Designing a minibinder against a bacterial gas vesicle protein

This site on a bacterial gas vesicle protein poses a problem of mixed chemistry. Its helices display oily and aromatic side chains among acidic and hydroxyl groups, and a nearby strand offers polar backbone. A binder has to cover the oily surface without crowding it, while giving any polar group it buries a partner to replace water.

Target sequence: MKTENGDITAVARVDDKDWFLEDLVGLVNSGEASFGITLNVGGFLVSGYLIGRKQYFDSFGNEFASMFKSPEDAESVKSSFAAYGDDTFNQSENGEPVPIGFLHLKDARFYSTSGNPLPGNRGVWWRGRLSEISGFSLGVFEQP

Starting binder, 80 residues: GVSYDLNEKGFTEEEQKEIQEIIEEEGYSEKQAILLAWIFKGAKENKDSPEFVELVYQAIDQFFPGSKKADEFLEWLESQ

Predicted structure:
Amino acid sequence: MKTENGDITAVARVDDKDWFLEDLVGLVNSGEASFGITLNVGGFLVSGYLIGRKQYFDSFGNEFASMFKSPEDAESVKSSFAAYGDDTFNQSENGEPVPIGFLHLKDARFYSTSGNPLPGNRGVWWRGRLSEISGFSLGVFEQP
Amino acid sequence: GVSYDLNEKGFTEEEQKEIQEIIEEEGYSEKQAILLAWIFKGAKENKDSPEFVELVYQAIDQFFPGSKKADEFLEWLESQ
Repeated sequence: MKTENGDITAVARVDDKDWFLEDLVGLVNSGEASFGITLNVGGFLVSGYLIGRKQYFDSFGNEFASMFKSPEDAESVKSSFAAYGDDTFNQSENGEPVPIGFLHLKDARFYSTSGNPLPGNRGVWWRGRLSEISGFSLGVFEQP
Repeated sequence: GVSYDLNEKGFTEEEQKEIQEIIEEEGYSEKQAILLAWIFKGAKENKDSPEFVELVYQAIDQFFPGSKKADEFLEWLESQ
């Protein structure tokens, strides 16, 4: 009974991050490397290019800035996204390394587990929790 | 101070009040509130562009999940 299956289930979920995926995320966070990846997330597939956190915020900010007509506004938006990305870890305040909790994809697309694209499936910037990834394979998902 | 910085970043007086409300009501940092205000401004200027509206949804979902201000804004946006 300790059996208290709920307690055992809770203990069994202690290792809810794939150490190899975490290492790959660390690799892209440490540089500008990127590579294709396909993730199982909540019963569907997310496929795109794994990129670093700084690259994600800079790139997302650049695209978001493109919607502004004012060059001054566009520049401020890019700076705000870049600064937000730098501040989201609070790492500089404490000097401690920030645990890897998220991963980021460029040009991410979504598929059912049968491999069919979800409606409106165009590439997006995607950020997800590492602990929510149930599996992965290297390479982008090829549509039939 | 802060008010001077917001004027230099091109926010109107109404937008500056919005930023202050975000800080007070959500407990966000100034940087968080400024980013959310930029997201709102981009959405207002581009509400007729499906691609930009999708980018706004992505930004809110990724950076401000659970924000009441963002949820209220998205309800407004969908009513447009």

All structures and binding changes described here are computed predictions, not laboratory observations.

The starting binder, which is the first running best, meets the target with its third and fourth helices. In helix 3, Leu35 lies against target Ser80, Phe81 and Tyr84, and Trp38 covers target Phe68, Asp73, Ser76 and Val77. In helix 4, Leu55 and Phe63 rest on a surface rich in target phenylalanines.

Design 1. Problem: Would a variant with lysine in place of Ala59, tyrosine in place of Gln62 and tryptophan in place of Phe63 bind more weakly than the running best, or more strongly? Solution: Far more weakly, the prediction says. In binder helix 4, Ala59 originally touches target Phe60, Gln62 hydrogen-bonds to the backbone of target Arg127, and Phe63 sits among target Tyr56, Phe57, Phe60 and Phe81. The variant cannot be placed reliably on the target. Every replacement is larger, so crowding is plausible, but no single substitution can be blamed. None is kept.

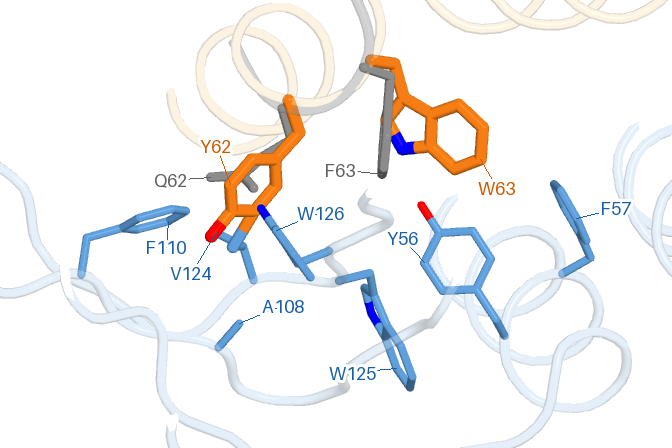
Tryptophan in place of Phe63 and tyrosine in place of Gln62, with the old binder overlaid on the new pose, old side chains gray, new ones orange, and target residues including Tyr56, Phe57 and Trp126 blue. In every panel, a dashed line is a polar contact in that particular model; the text counts only contacts that most of the models share.

Design 2. Problem: What is the expected binding outcome of aspartate in place of Asn7? Solution: Probably unchanged binding. Neither side chain at this position in binder helix 1 makes lasting contact with the target, so the added negative charge presumably has little to act on. Asn7 stays.

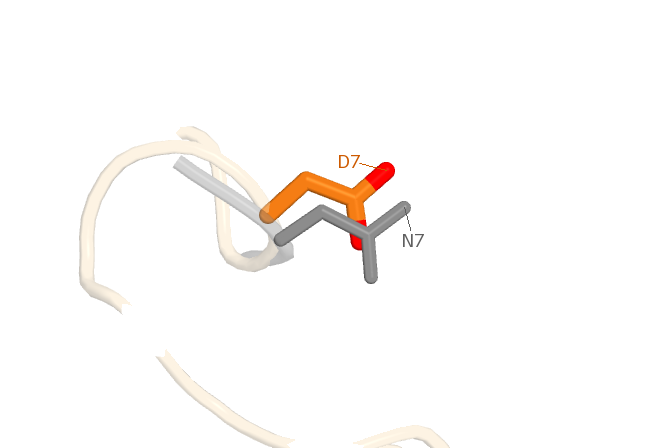
Aspartate in place of Asn7, with no target residue near enough to draw.

Design 3. Problem: Does leucine in place of Val2 help, hurt or make no difference? Solution: It is predicted to be neutral. The substitution lengthens an oily side chain in binder helix 1, but leucine engages the target no more than valine does. The starting design remains the running best.

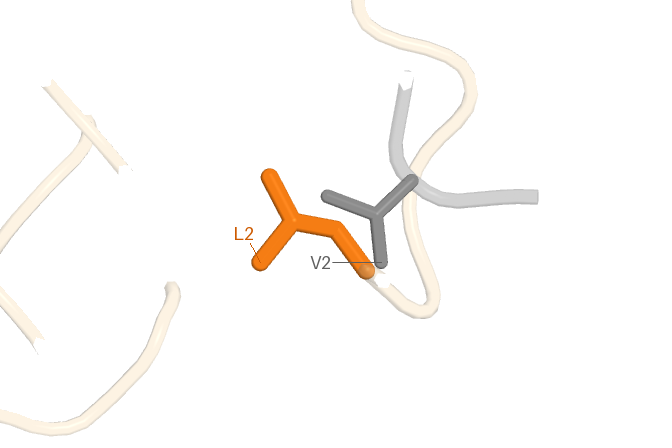
Leucine in place of Val2, with no target residue in range.

Design 4. Problem: What is the impact on binding strength of tyrosine in place of Val56? Solution: Predicted strength is essentially unaffected. Val56, in binder helix 4, rests against target Phe64. Tyrosine preserves that contact and also reaches target Met67. The ring evidently fits in this binder, though the extra contact brings no clear benefit, and valine is retained.

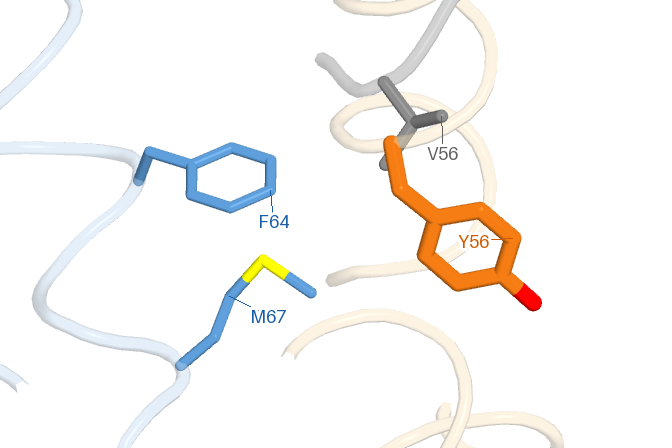
Tyrosine in place of Val56, beside target Phe64 and Met67.

Design 5. Problem: With glutamine in place of Glu45, does the binder gain or lose affinity compared with the running best? Solution: Neither; modelled affinity is conserved. Glu45, in binder helix 3, holds a negative charge near that of target Asp73. Glutamine removes the charge and leans on target Phe68. Although this looks favorable, the result suggests that the repulsion costs little, perhaps because water screens it. Glu45 stays.

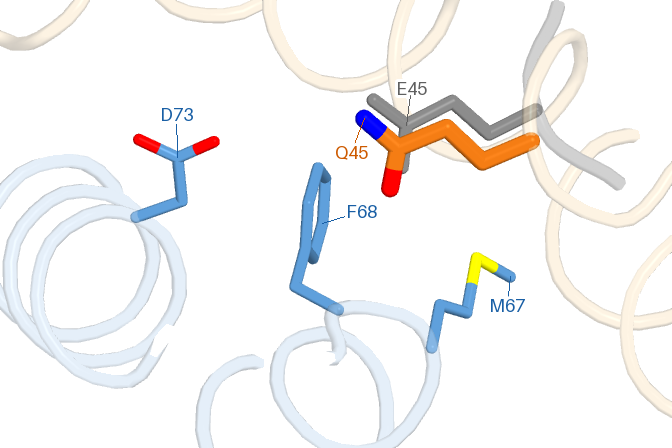
Glutamine in place of Glu45, with target Met67, Phe68 and Asp73.

Design 6. Problem: Is a variant with asparagine in place of Ser3, glycine in place of Ala43 and leucine in place of Phe63 predicted to be the better binder? Solution: Yes, predicted better. In binder helix 4, Leu63 keeps phenylalanine's contacts with target Phe57 and Phe81 but gives up target Tyr56 and Phe60. Binder Gly43, in helix 3, newly grazes target Met67, while position 3 remains out of contact. Elsewhere, binder Gln62 settles against target Trp126, and binder Glu45 is no longer close to target Asp73. A smaller residue at 63 may let helix 4 seat more comfortably, though its effect is not isolated. All three substitutions enter the running best.

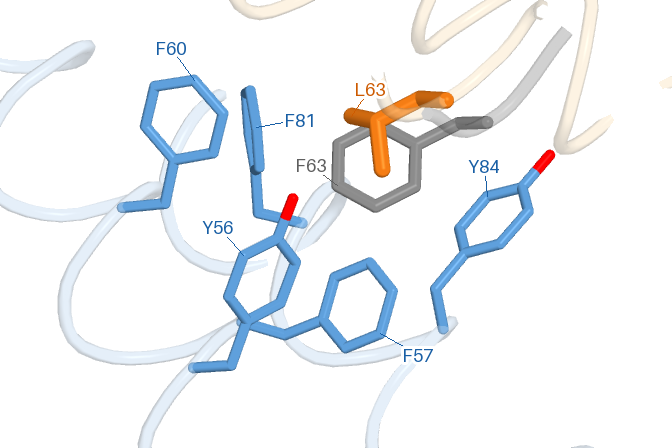
Leucine in place of Phe63, with target Tyr56, Phe57, Phe60, Phe81 and Tyr84.

Design 7. Problem: Would alanine in place of Phe52 make binding weaker than in the running best, or stronger? Solution: Stronger, by prediction. Alanine, in binder helix 4, still touches target Met67 as the ring did. Binder Lys41 gains a salt bridge to target Asp73, although binder Glu45 again approaches that acid and binder Leu55 leaves target Phe60. The ring may have been bulkier than this spot needs, so that trimming it lets the helices shift. Ala52 is carried forward.

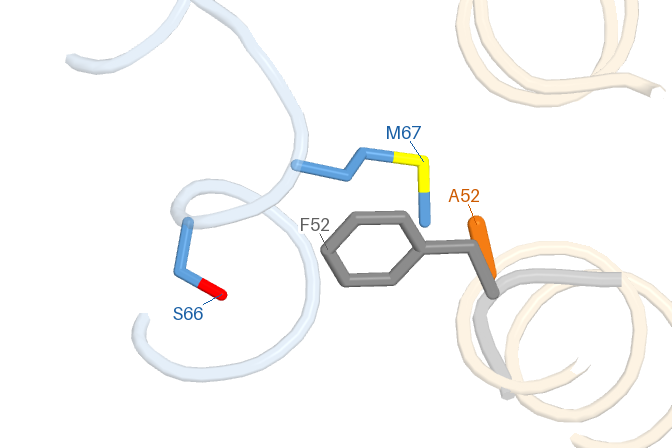
Alanine in place of Phe52, near target Ser66 and Met67.

Design 8. Problem: What is the expected outcome of leucine in place of Glu45, aspartate in place of Glu54 and threonine in place of Leu55? Solution: Greatly diminished binding is expected. In the running best, Glu45 is near target Asp73, Glu54 brushes target Arg122 and Val124, and Leu55 lies across target Glu63, Phe64 and Met67. The variant has no dependable bound arrangement. Exchanging that well-placed helix 4 leucine for short, polar threonine is a reasonable suspect, but the other substitutions may contribute. All are dropped.

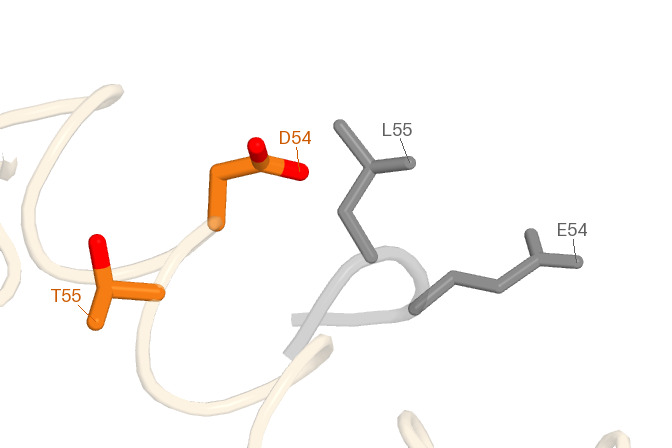
Threonine in place of Leu55 and aspartate in place of Glu54, with the old binder overlaid on the new pose and no target residue near enough to draw.

Design 9. Problem: Is serine in place of Lys9 helpful, harmful or neutral? Solution: Neutral, as computed. Both side chains, in binder helix 1, only skim target Ser76. Binder Lys31 picks up target Ala83 and Tyr84 as binder Gln32 releases that tyrosine, and binder Leu55 regains target Phe60. These shifts bring no net advantage, so Lys9 stays.

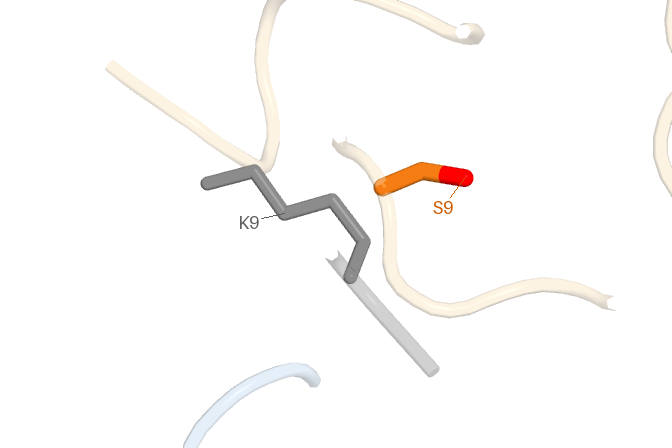
Serine in place of Lys9, with no target residue close enough to show.

Design 10. Problem: How does aspartate in place of Ser49 affect binding strength? Solution: Computed strength is about the same. The position lies in a binder loop, where neither residue holds on to the target and a charge can probably remain in water. The running best is unchanged.

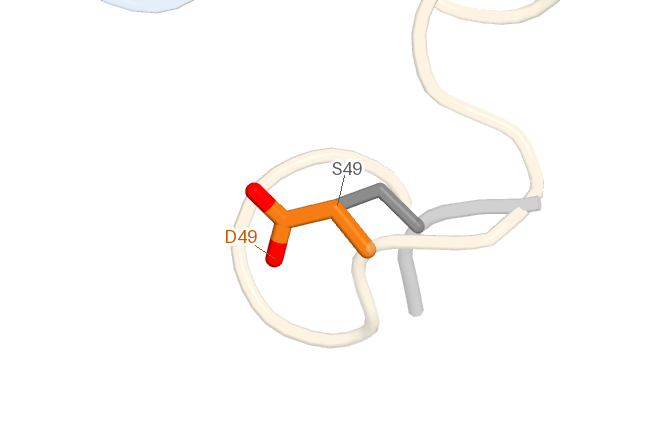
Aspartate in place of Ser49, with no target residue within drawing distance.

Design 11. Problem: Does a variant with tyrosine in place of Lys41, tryptophan in place of Ala52 and methionine in place of Gln58 gain or lose affinity? Solution: It loses a great deal of predicted affinity. Beforehand, binder Lys41 touches target Phe68 and pairs with target Asp73, binder Ala52 meets target Met67, and binder Gln58 lies on target Val124 while hydrogen-bonding to the backbone of target Trp125. The variant's placement is too uncertain to assign contacts. Tyrosine cannot form the salt bridge, methionine lacks glutamine's amide, and tryptophan restores bulk where trimming helped. Any of these could matter, and none is kept.

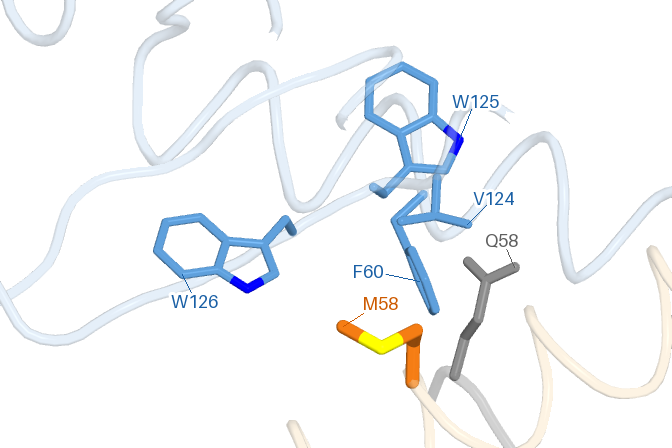
Methionine in place of Gln58, with target Phe60, Val124, Trp125 and Trp126.

Design 12. Problem: Is the binder predicted to be better with histidine in place of Leu35, glycine in place of Trp38 and tryptophan in place of Glu54? Solution: No, predicted comparable. In binder helix 3, His35 retains leucine's contacts with target Ser80, Phe81 and Tyr84. Gly38 gives up tryptophan's broad coverage and only brushes target Phe64, Phe68 and Val77. In helix 4, Trp54 rests on target Arg122 and Val124, which glutamate scarcely reached. That gain may offset the loss at 38, or Trp38 may matter less than its size suggests. The running best stands.

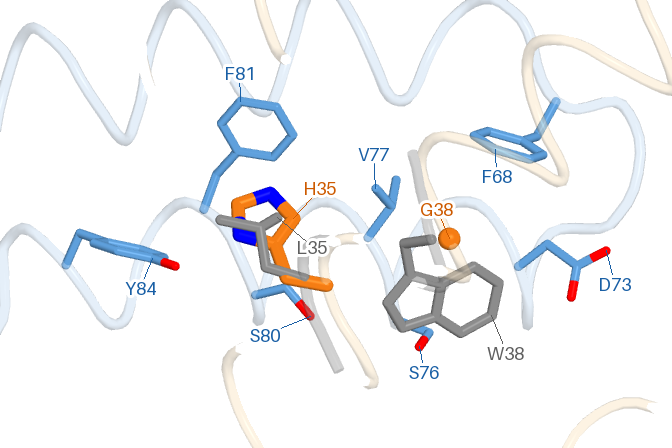
Glycine in place of Trp38 and histidine in place of Leu35, with target residues including Phe68, Val77, Phe81 and Tyr84.

Design 13. Problem: Would isoleucine in place of Gln58, glutamine in place of Ala59 and methionine in place of Leu63 give weaker or stronger binding? Solution: Much weaker, in the prediction. Along binder helix 4, Ile58 loses target Val124 and the hydrogen bond to target Trp125, Met63 loses target Phe57, and Gln59 touches target Phe60 where alanine touched Phe64. Binder Gln32, Ala52 and Leu55 also lose contacts. A larger, polar residue at 59 might push the helix away, or the missing amide at 58 might release it. The causes cannot be separated, and the set is discarded.

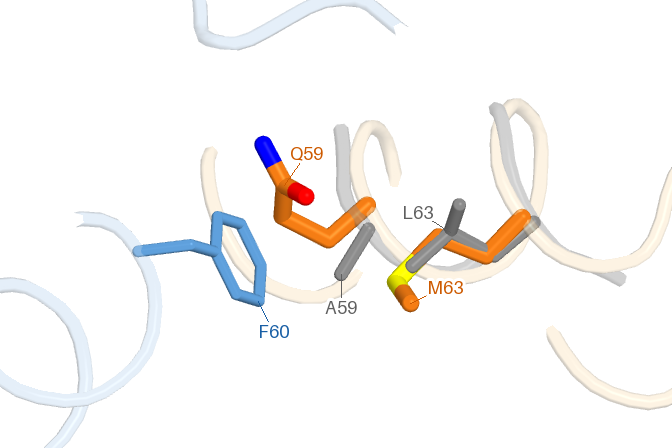
Methionine in place of Leu63 and glutamine in place of Ala59, with target Phe60 and the old binder overlaid on the new pose.

Design 14. Problem: What binding outcome is expected from leucine in place of Glu54? Solution: Little change is expected. Glutamate, in binder helix 4, lightly touches target Arg122 and Val124, whereas leucine lies against Arg122 alone. Trading an acid for an oily side chain to so little effect suggests a peripheral position. Glu54 stays.

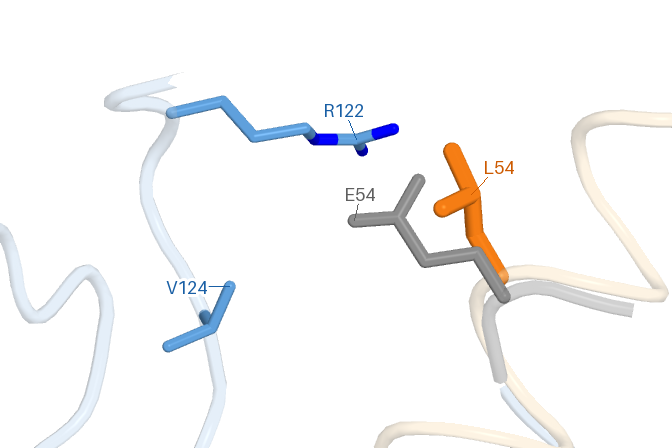
Leucine in place of Glu54, near target Arg122 and Val124.

Design 15. Problem: In the present running best, does tyrosine in place of Val56 help, hurt or make no difference? Solution: It is predicted to hurt badly. Binder Val56 still contacts target Phe64, but the tyrosine variant yields no trustworthy complex. The same substitution is neutral in design 4, before binder positions 3, 43, 52 and 63 change. Perhaps helix 4 now sits in a way that leaves no room for the ring, although the contacts do not establish this. Valine is retained.

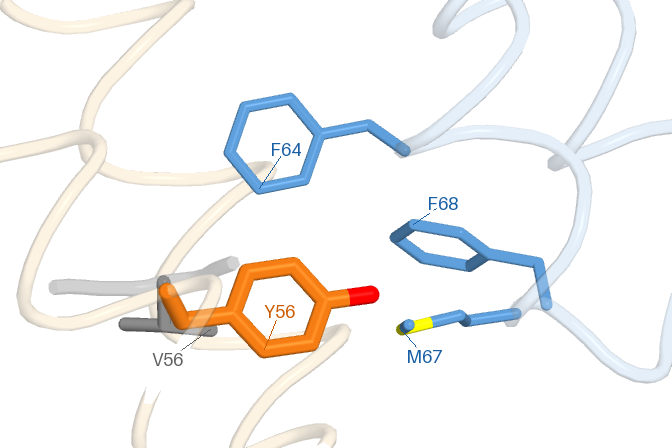
Tyrosine in place of Val56, with target Phe64, Met67 and Phe68.

Design 16. Problem: Is a variant with glycine in place of Ala37, asparagine in place of Gln62 and arginine in place of Lys68 predicted to be the better binder? Solution: Yes, predicted better. Binder Gln62 already touches target Trp126 and hydrogen-bonds to the backbone of target Arg127. The shorter Asn62 does likewise, while also resting against that arginine and adding hydrogen bonds to target Tyr56 and the backbone of target Trp125. Binder positions 37, in helix 3, and 68, in helix 5, have no persistent target contact before or after. Asn62 is therefore the likeliest contributor, though it is not tested alone. All three substitutions are kept.

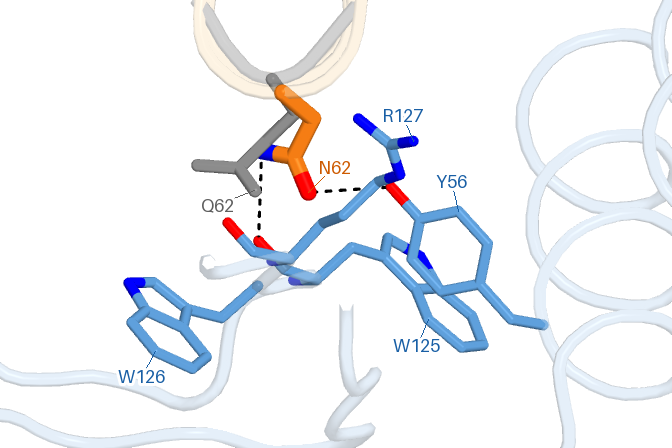
Asparagine in place of Gln62, with target Tyr56, Trp125, Trp126 and Arg127.

Design 16 is the overall best, combining the substitutions of designs 6, 7 and 16. It is predicted to bind far better than the start, and its interface is modelled with confidence.

Final binder: GVNYDLNEKGFTEEEQKEIQEIIEEEGYSEKQAILLGWIFKGGKENKDSPEAVELVYQAIDNLFPGSRKADEFLEWLESQ

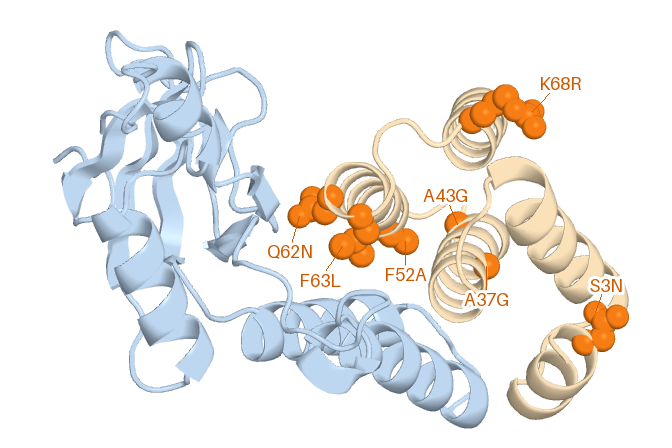
The whole final complex, with the target pale blue, the binder pale orange and side chains that differ from the start shown as orange spheres.

The predictions favor compact, nonpolar side chains along binder helix 4: Ala52, Leu55, Val56, Ala59 and Leu63, which together cover target Phe57, Phe60, Phe64 and Met67. Beside these they favor amides, binder Gln58 and Asn62, that hydrogen-bond to the target backbone at Trp125 and Arg127. In binder helix 3, Lys41 supplies a positive charge for target Asp73, while Leu35 and Trp38 cover the surface around target Phe81 and Phe68, although one combined variant replaces both without evident cost. Single substitutions at binder positions 2, 7, 9, 45, 49 and 54 make little difference.

The clearest things to avoid are large rings at binder position 52 and, in the improved binder, at 56. The predictions also disfavor larger residues at 59, a short polar residue at 55 and loss of the amide at 58 or 62, though each of these warnings rests on substitutions made together.